Biochemist: How does an antibody grip a loop where greasy tryptophans sit among acidic side chains, next to a partly polar helix? That is the problem posed by this ANR family transcriptional regulator from Yersinia intermedia.

The target sequence, possibly one domain of the protein: MPESECDWWTSDYVALATQAAEKEQAGAWEEAFLQWDLAANSALLDMNRAWAQGRARFCRKRHAVLLRQAMYQQGRLHPVVM

The starting antibody Fv: VH: EVQLVESGGGLVQPKGSLKLSCAASGFTLRYYSMNWVRQAPGKGLEWVARIEDKSKNYVTYYADSVKDRFTISRDDSQSMLYLQMNNLKTEDTAMYYCVRTRKAYWGQGTSVTVSS VL: DIQMTQSPASLSASVGETVTITCRASGNINNELAWFQQKQGKSPQLLVYNANNLLDGVPSRFSGSGSGTQYSLKINSLQPEDFGSYYCQHANKSSATFGGGTKLEIK

The two are predicted to dock like this:
């Protein structure tokens, strides 16, 4: 069923998902997956919920990669630091 | 929690001007279309104006009763919505509400009285 | 613009009764209609959207129905907290129109 052109009473999904997508495009992975979780919780359609959940998982993986890369750099730069 | 807080109401003479403000919190204003709705004392609700978000180029719409006298505007960086009211008439006397789209959250209103 | 005619303007009822409020549109609005409740001294709150969908948290004793130009809000087994004013609203991308309202008072 297509969404109504009227936005007075629709869910927050589109607004929250748009915000999440902008954070994802900016590489703000933690903010993005938190925001995708909010969007998923607001979704009325199963398709939108599933999409937002998938994006959140993607952003979590990207965040974990960056954390792992930062740990490697700290280990190489400061191998004997207390 | 979504909050909308209107301010700037008061007593004004006919043909005067007044600018209403609405401070938004608990959500990011930039992503939402916004409206003003008014309610004359003891009367029903009347939609006044709408402003779209940036994705729809901030397009504005007005009720015929206020067209060319009222101007809706927004400052997304400060999370503010405004209503500039010019050439006020006694029939503009009302409680003015700021209303967010999506689930239609309403503020508590600010009172405007236009009287000689 | 679509005109919304709401009836009755006022209604007295006792706790436990069932009441029905109606709105008629001047043209087909394809279920683009909502119902709001406004308690004395408070801002309106959304109850029903798209004619027959209850907002989460709204008691199931409220129901919306209708199609085309004729729409209704039914409140089964009235509770004390249900008294106040009710408004229908039609809205599209460029405008919104409210019905004249129904004041629901305790008998």
């Amino acid at each position: 069923m297509p969404e109504s052109e009227c936005d007075w009473w629709t869910s927050d999904y589109v607004a929250l998902a748009t915000q999440a997508a902008e954070k994802e495009q900016a590489g703000a992975w933690e903010e993005a997956f938190l925001q995708w979780d909010l969007a998923a919780n607001s979704a009325l359609l199963d398709m939108n919920r599933a999409w937002a959940q998938g994006r959140a998982r993607f952003c979590r993986k990207r965040h974990a990669v960056l954390l792992r890369q930062a740990m490697y750099q700290q280990g190489r730069l400061h191998p004997v630091v207390m | 929690e979504v909050q909308l807080v209107e301010s700037g109401g008061g007593l004004v003479q006919p043909k005067g001007s007044l600018k209403l403000s609405c401070a938004a919190s608990g959500f990011t204003l930039r992503y939402y279309s916004m409206n003003w709705v008014r309610q004359a004392p003891g009367k029903g609700l009347e939609w006044v104006a709408r402003i779209e978000d940036k994705s729809k180029n901030y397009v504005t719409y007005y009720a015929d009763s206020v067209k060319d006298r009222f101007t809706i505007s927004r400052d997304d960086s400060q999370s503010m919505l405004y209503l500039q009211m010019n050439n006020l008439k006694t029939e503009d006397t009302a409680m003015y509400y700021c209303v967010r789209t999506r689930k239609a959250y309403w503020g508590q209103g600010t009172s405007v009285t236009v009287s000689s | 613009d679509i005109q919304m005619t709401q009836s009755p303007a006022s209604l007295s009822a006792s706790v436990g009764e069932t009441v029905t409020i109606t709105c008629r549109a001047s043209g087909n609005i394809n279920n683009e209609l909502a119902w709001f409740q406004q308690k004395q001294g408070k801002s309106p709150q959304l109850l029903v959207y798209n004619a027959n969908n209850l907002l989460d948290g709204v008691p199931s004793r409220f129901s919306g129905s209708g199609s085309g130009t004729q729409y209704s809000l039914k409140i089964n087994s009235l509770q004390p907290e249900d008294f106040g004013s009710y408004y229908c609203q039609h809205a599209n991308k460029s405008s919104a129109t409210f019905g004249g309202g129904t004041k629901l008072e305790i008998k």

Structural biologist: The structures and binding effects, however plausible, are only predictions. H: and L: mark the binder's heavy and light chains, and target residues have no prefix. Numbering runs sequentially along each chain, without an antibody scheme. Each variant is built on the reference, the best design so far.

Biochemist: H:Y31 lies against helix residues A15, T18, Q19 and E22, hydrogen-bonding to E22. L:N50 grazes W9, while L:Q89 touches W8 and hydrogen-bonds to W9. Do H:Y31->S, L:N50->V and L:Q89->F reduce affinity?

Structural biologist: Yes, predicted affinity falls sharply, and no reliable pose emerges. Losing the tyrosine's broad helix contact may contribute.

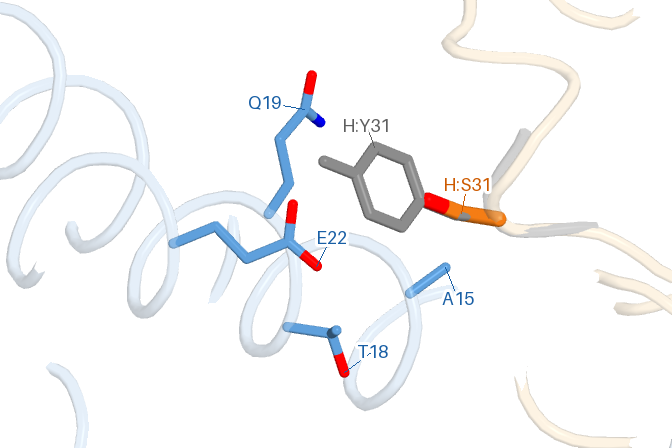
H:Y31->S overlaid on the reference pose, with the old side chain gray, the new one orange, and target residues A15, T18, Q19 and E22 blue. The close-ups each come from a single predicted structure, whose polar contacts are dashed; the description keeps to bonds found in a majority of the models.

Biochemist: H:T28 hydrogen-bonds to Q19, and H:Y32 to D12 while touching A15. What is your verdict on H:T28->P and H:Y32->R, with L:Q89->R beside the tryptophans?

Structural biologist: A major predicted hindrance. The binder cannot be placed with confidence, but burying a charge beside W8 and W9 could be costly.

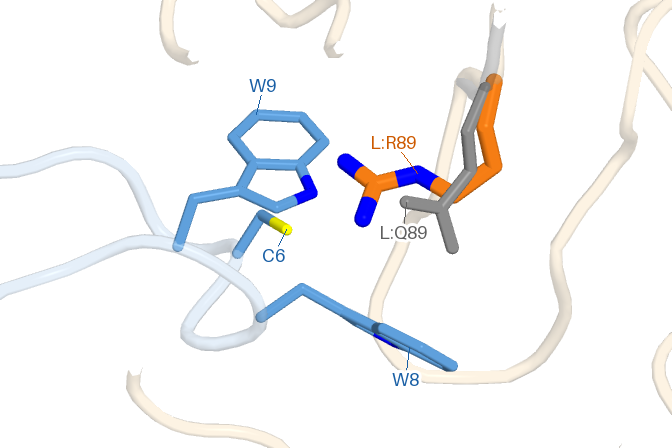
L:Q89->R overlaid on the reference pose, with C6, W8 and W9.

Biochemist: H:N35 and L:Q89 flank W8, and H:A104 bonds to it backbone to backbone. Suppose H:N35->Y, H:A104->Y and L:Q89->L are present. Is this a poorer binder?

Structural biologist: Yes, a far poorer one in the prediction. The geometry is uncertain, though two added rings might crowd W8.

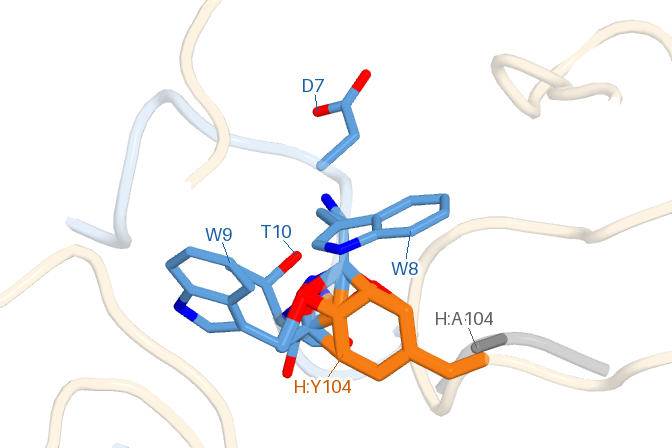
H:A104->Y with D7, W8, W9 and T10.

Biochemist: H:R30 forms a salt bridge with E22, H:K103 makes backbone hydrogen bonds with W8 and T10, and L:N92 brushes C6. Do H:R30->S, H:K103->G and L:N92->S weaken binding?

Structural biologist: Yes, modelled binding is much weaker, with no dependable pose. Serine removes the charge facing E22, and glycine may loosen CDR-H3, the third heavy-chain binding loop.

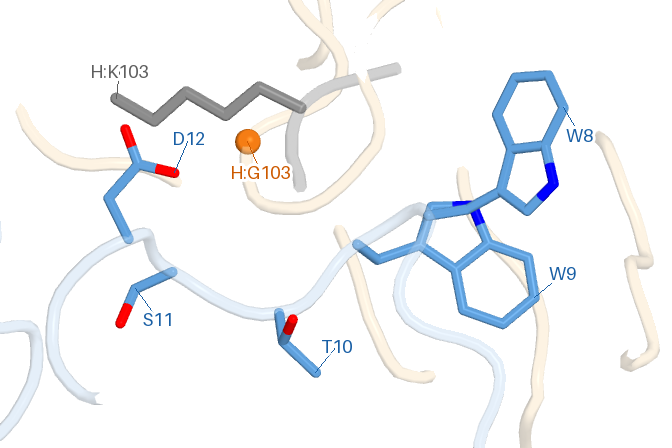
H:K103->G with the target loop from W8 to D12.

Biochemist: Take H:T28->S, H:Y31->R and H:Y32->S, where the old residues together meet D12 and the helix from A15 to E22. Help, hindrance or neither?

Structural biologist: A large hindrance, as computed. New contacts are unresolved, but I suspect the helix loses useful cover when both aromatic rings go.

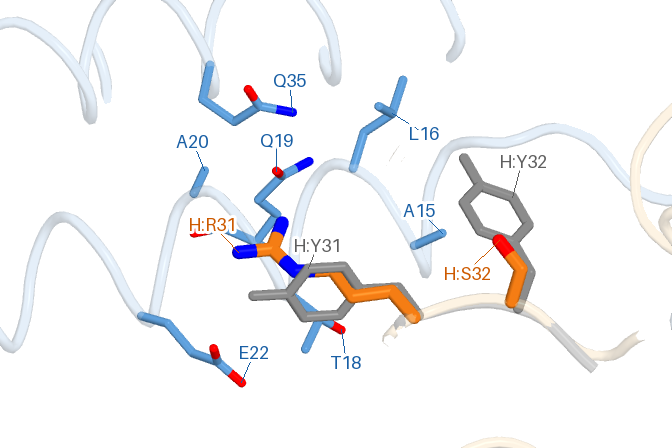
H:Y31->R and H:Y32->S overlaid on the reference pose, with target residues including A15, T18, Q19 and E22.

Biochemist: H:S33 skims D7, H:R50 pairs with its charge, and L:Y49 rests on W9. Would H:S33->D, H:R50->H and L:Y49->L make a poorer binder?

Structural biologist: Yes, it is expected to be much poorer, and its placement is unclear. Adding an acid near D7 while trading arginine for mostly neutral histidine may turn attraction into repulsion.

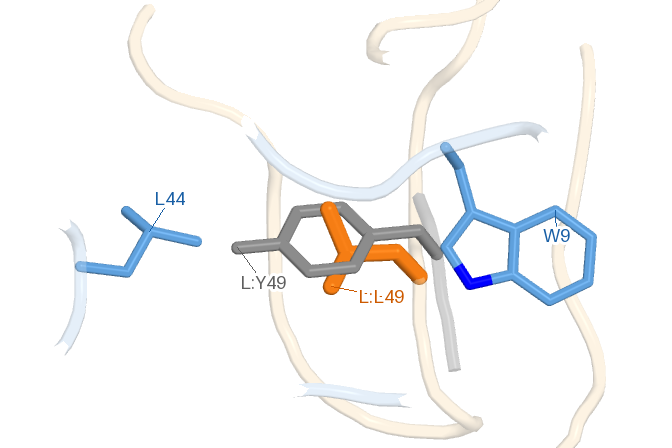
L:Y49->L with target residues W9 and L44.

Biochemist: H:N35 and H:V99 line the pocket for W8, and H:R50 bridges to D7. Do H:N35->Y, H:R50->Y and H:V99->K lower affinity?

Structural biologist: Yes, the predicted drop is steep. Without a trustworthy structure, I can only infer that D7 misses its partner and the pocket tolerates the added bulk or charge badly.

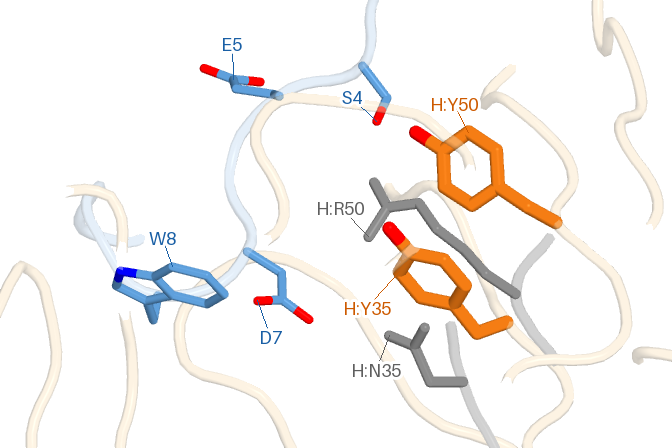
H:R50->Y and H:N35->Y with S4, E5, D7 and W8.

Biochemist: H:N35 and L:A96 both contact W8, while L:N92 just reaches C6. How do you judge H:N35->R, L:N92->K and L:A96->T?

Structural biologist: A severe hindrance to modelled binding, leaving no convincing pose. Larger polar side chains may intrude on the space W8 needs.

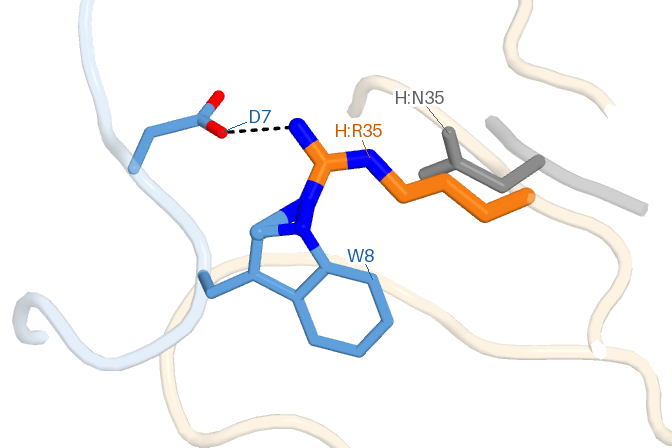
H:N35->R with D7 and W8.

Biochemist: H:R102 makes backbone hydrogen bonds with D7 and W8, also bonds to T10 and S11, and lies against S11 and D12. The H:K103 backbone pairs with W8 and T10, and that of H:A104 with W8. Suppose we have H:R102->M, H:K103->R and H:A104->L. Is the binder poorer?

Structural biologist: No, it is predicted to be better, and this variant becomes the reference. H:M102 keeps the backbone bond to D7 and nestles against D7, D12 and A15. H:R103 keeps the one to T10, and H:L104 presses on W8. Nearby, H:T101 gains a hydrogen bond to D7 and contact with W8. Improved nonpolar packing may outweigh the lost hydrogen bonds, though no single edit can take the credit.

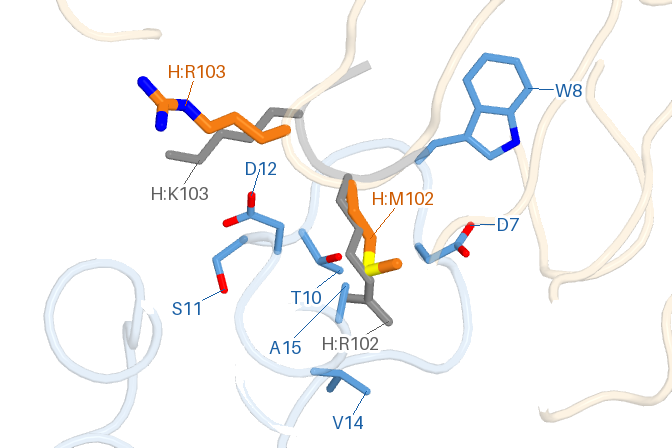
H:R102->M and H:K103->R with target residues including D7, T10, D12 and A15.

Biochemist: H:T28 now only grazes Q19. H:T101 holds D7 and W8, and H:M102 meets D7, D12 and A15. Do H:T28->H, H:T101->N and H:M102->S reduce affinity?

Structural biologist: Yes, computed affinity falls greatly, with no secure pose. The more polar CDR-H3 residues probably give up packing against the target loop.

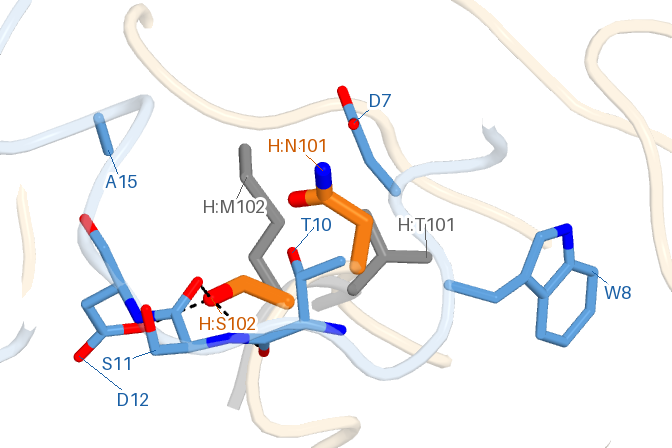
H:M102->S and H:T101->N with target residues including D7, W8, D12 and A15.

Biochemist: H:R30 pairs with E22, H:K56 has no lasting contact, and the H:R103 backbone bonds to T10. Your verdict on H:R30->S, H:K56->S and H:R103->P?

Structural biologist: A strong predicted hindrance. The arrangement is uncertain, but proline lacks an amide hydrogen and restricts the backbone, which could disrupt loop pairing. Losing the charge opposite E22 may also matter.

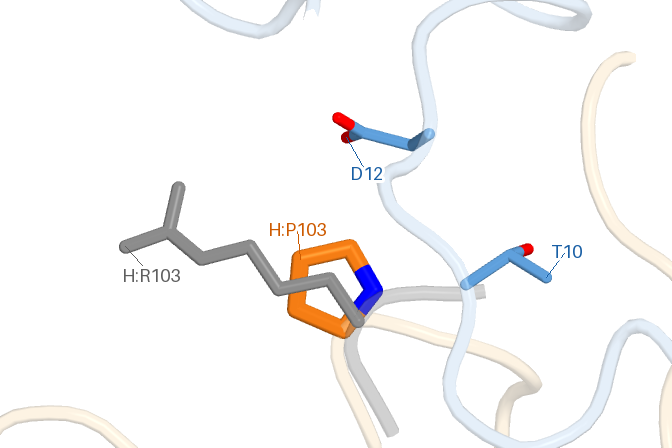
H:R103->P overlaid on the reference pose, with T10 and D12.

Biochemist: H:R50 bridges to D7, L:E32 hydrogen-bonds to S4, and L:N50 brushes W9. With H:R50->L, L:E32->V and L:N50->R, would binding be poorer?

Structural biologist: Yes, far poorer in the model. H:L50 scarcely reaches W8, L:V32 has no stable contact, and L:R50 merely skims C6. D7 loses its salt bridge, its hydrogen bond from H:T101 and its packing with H:M102, which plausibly explains much of the decline.

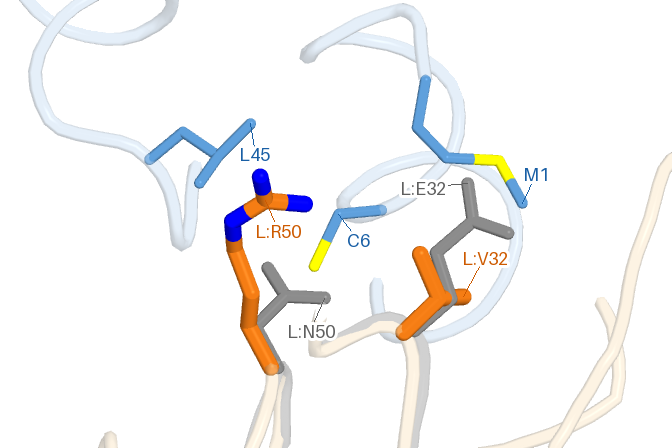
L:E32->V and L:N50->R with target residues M1, C6 and L45, the reference overlaid on the new pose.

Biochemist: H:R30 pairs with E22, H:S33 lightly touches D7, and H:D53 has no consistent partner. Do H:R30->K, H:S33->P and H:D53->K reduce affinity?

Structural biologist: No, they raise predicted affinity, and all three pass into the new reference. H:K30 preserves the salt bridge, H:P33 still only grazes D7, and H:K53 brushes V14. H:M102 trades contact with D12 for V14, H:R103 gains contact with S11, and H:Y32 loses its hydrogen bond to D12. These contacts don't clearly explain the gain. Proline may stiffen its loop, and replacing an acid with lysine may suit this acidic site.

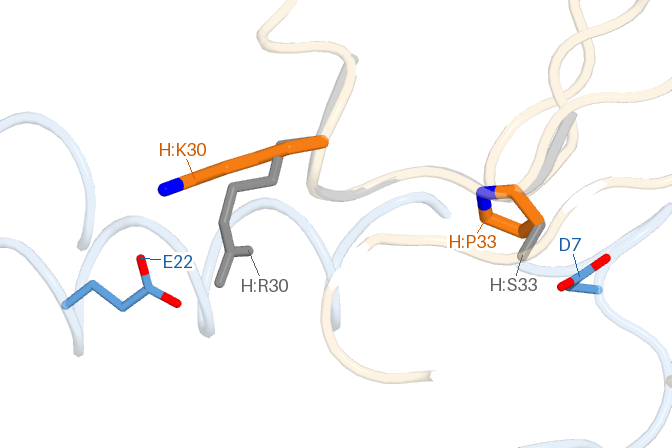
H:R30->K and H:S33->P with D7 and E22.

Biochemist: H:K53 sits at the edge of V14, H:M102 meets D7, V14 and A15, and H:R103 spans T10 to D12. Do H:K53->D, H:M102->S and H:R103->F help or hinder?

Structural biologist: They greatly hinder expected binding. H:S102 touches W9 and hydrogen-bonds to D12, while H:F103 leans on W8. But the pose shifts, breaking the links from H:T28 to Q19, H:K30 to E22 and H:N35 to W8. The new contacts apparently cannot repay those losses.

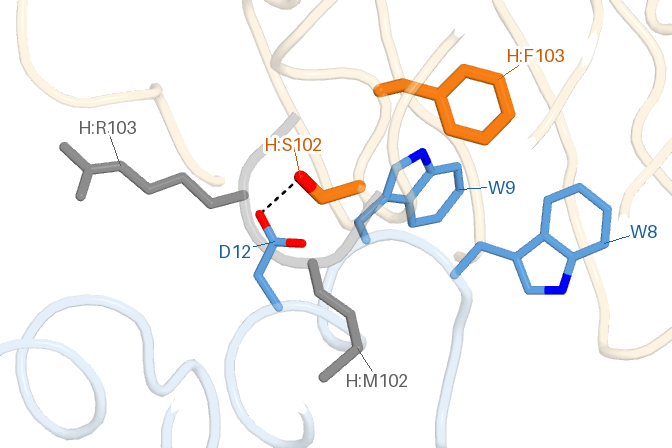
H:M102->S and H:R103->F with W8, W9 and D12, the reference overlaid on the new pose.

Biochemist: H:K30 bridges to E22, H:Y31 covers the helix, and L:Q89 touches W8. Suppose H:K30->H, H:Y31->N and L:Q89->F are present. Is the binder poorer?

Structural biologist: Yes, it is predicted to be poorer. L:F89 contacts both tryptophans, but H:H30 and H:N31 make no steady contact. The binder shifts, with H:Y32 regaining its hydrogen bond to D12 and H:R100 losing its salt bridge there. Releasing the helix probably costs more than the new contacts return.

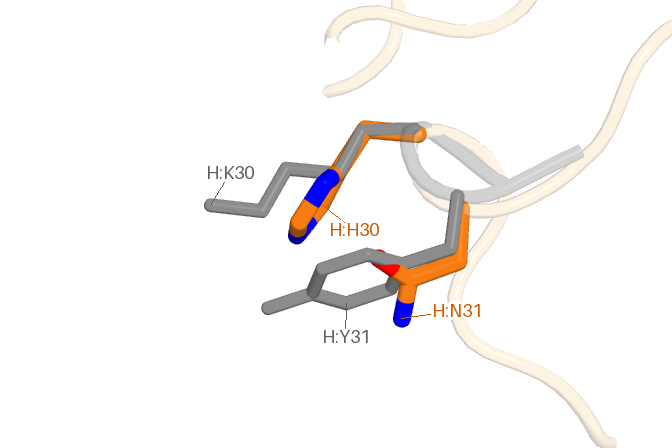
H:Y31->N and H:K30->H, the reference overlaid on the new pose, with no target residue close enough to draw.

Biochemist: Which design is best overall?

Structural biologist: The one carrying H:R30->K, H:S33->P, H:D53->K, H:R102->M, H:K103->R and H:A104->L. Its predicted binding is far better than the start's, with moderate confidence in the interface.

Its sequence: VH: EVQLVESGGGLVQPKGSLKLSCAASGFTLKYYPMNWVRQAPGKGLEWVARIEKKSKNYVTYYADSVKDRFTISRDDSQSMLYLQMNNLKTEDTAMYYCVRTMRLYWGQGTSVTVSS VL: DIQMTQSPASLSASVGETVTITCRASGNINNELAWFQQKQGKSPQLLVYNANNLLDGVPSRFSGSGSGTQYSLKINSLQPEDFGSYYCQHANKSSATFGGGTKLEIK

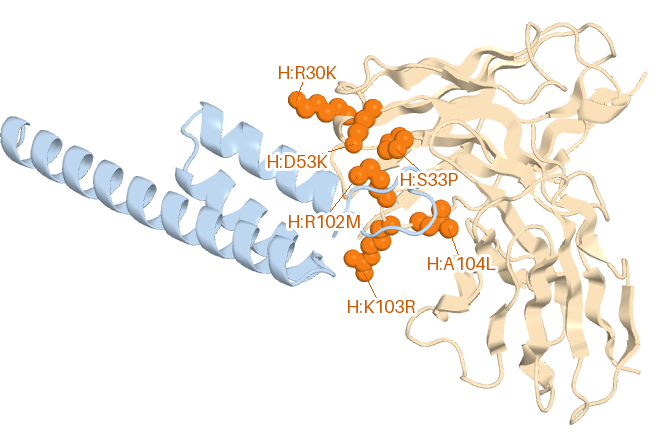
The whole final complex, with the target pale blue, the binder pale orange, and side chains that differ from the start as orange spheres.

Biochemist: So what does this target want from a binder?

Structural biologist: The predictions favor a snug, uncharged enclosure for the tryptophans. H:N35, H:V99, H:L104, L:Q89 and L:A96 surround W8, while L:A34, L:L46, L:Y49 and L:N50 meet W9, and small L:A91 touches both.

They also favor positive partners for the acids: H:R50 for D7, H:R100 for D12, and lysine or arginine at H:30 for E22. The helix suits aromatic rings at H:31 and H:32, with H:T28 bonding to Q19. CDR-H3 does best pairing its backbone with D7 and T10, with threonine at H:101, nonpolar methionine at H:102 and a long basic residue at H:103.

Because the edits come in groups, individual preferences remain inferences. Still, the predictions argue against crowding or charging the W8 pocket, stripping the rings that face the helix, leaving D7 or E22 unpaired, and placing serine at H:102 or glycine or proline at H:103.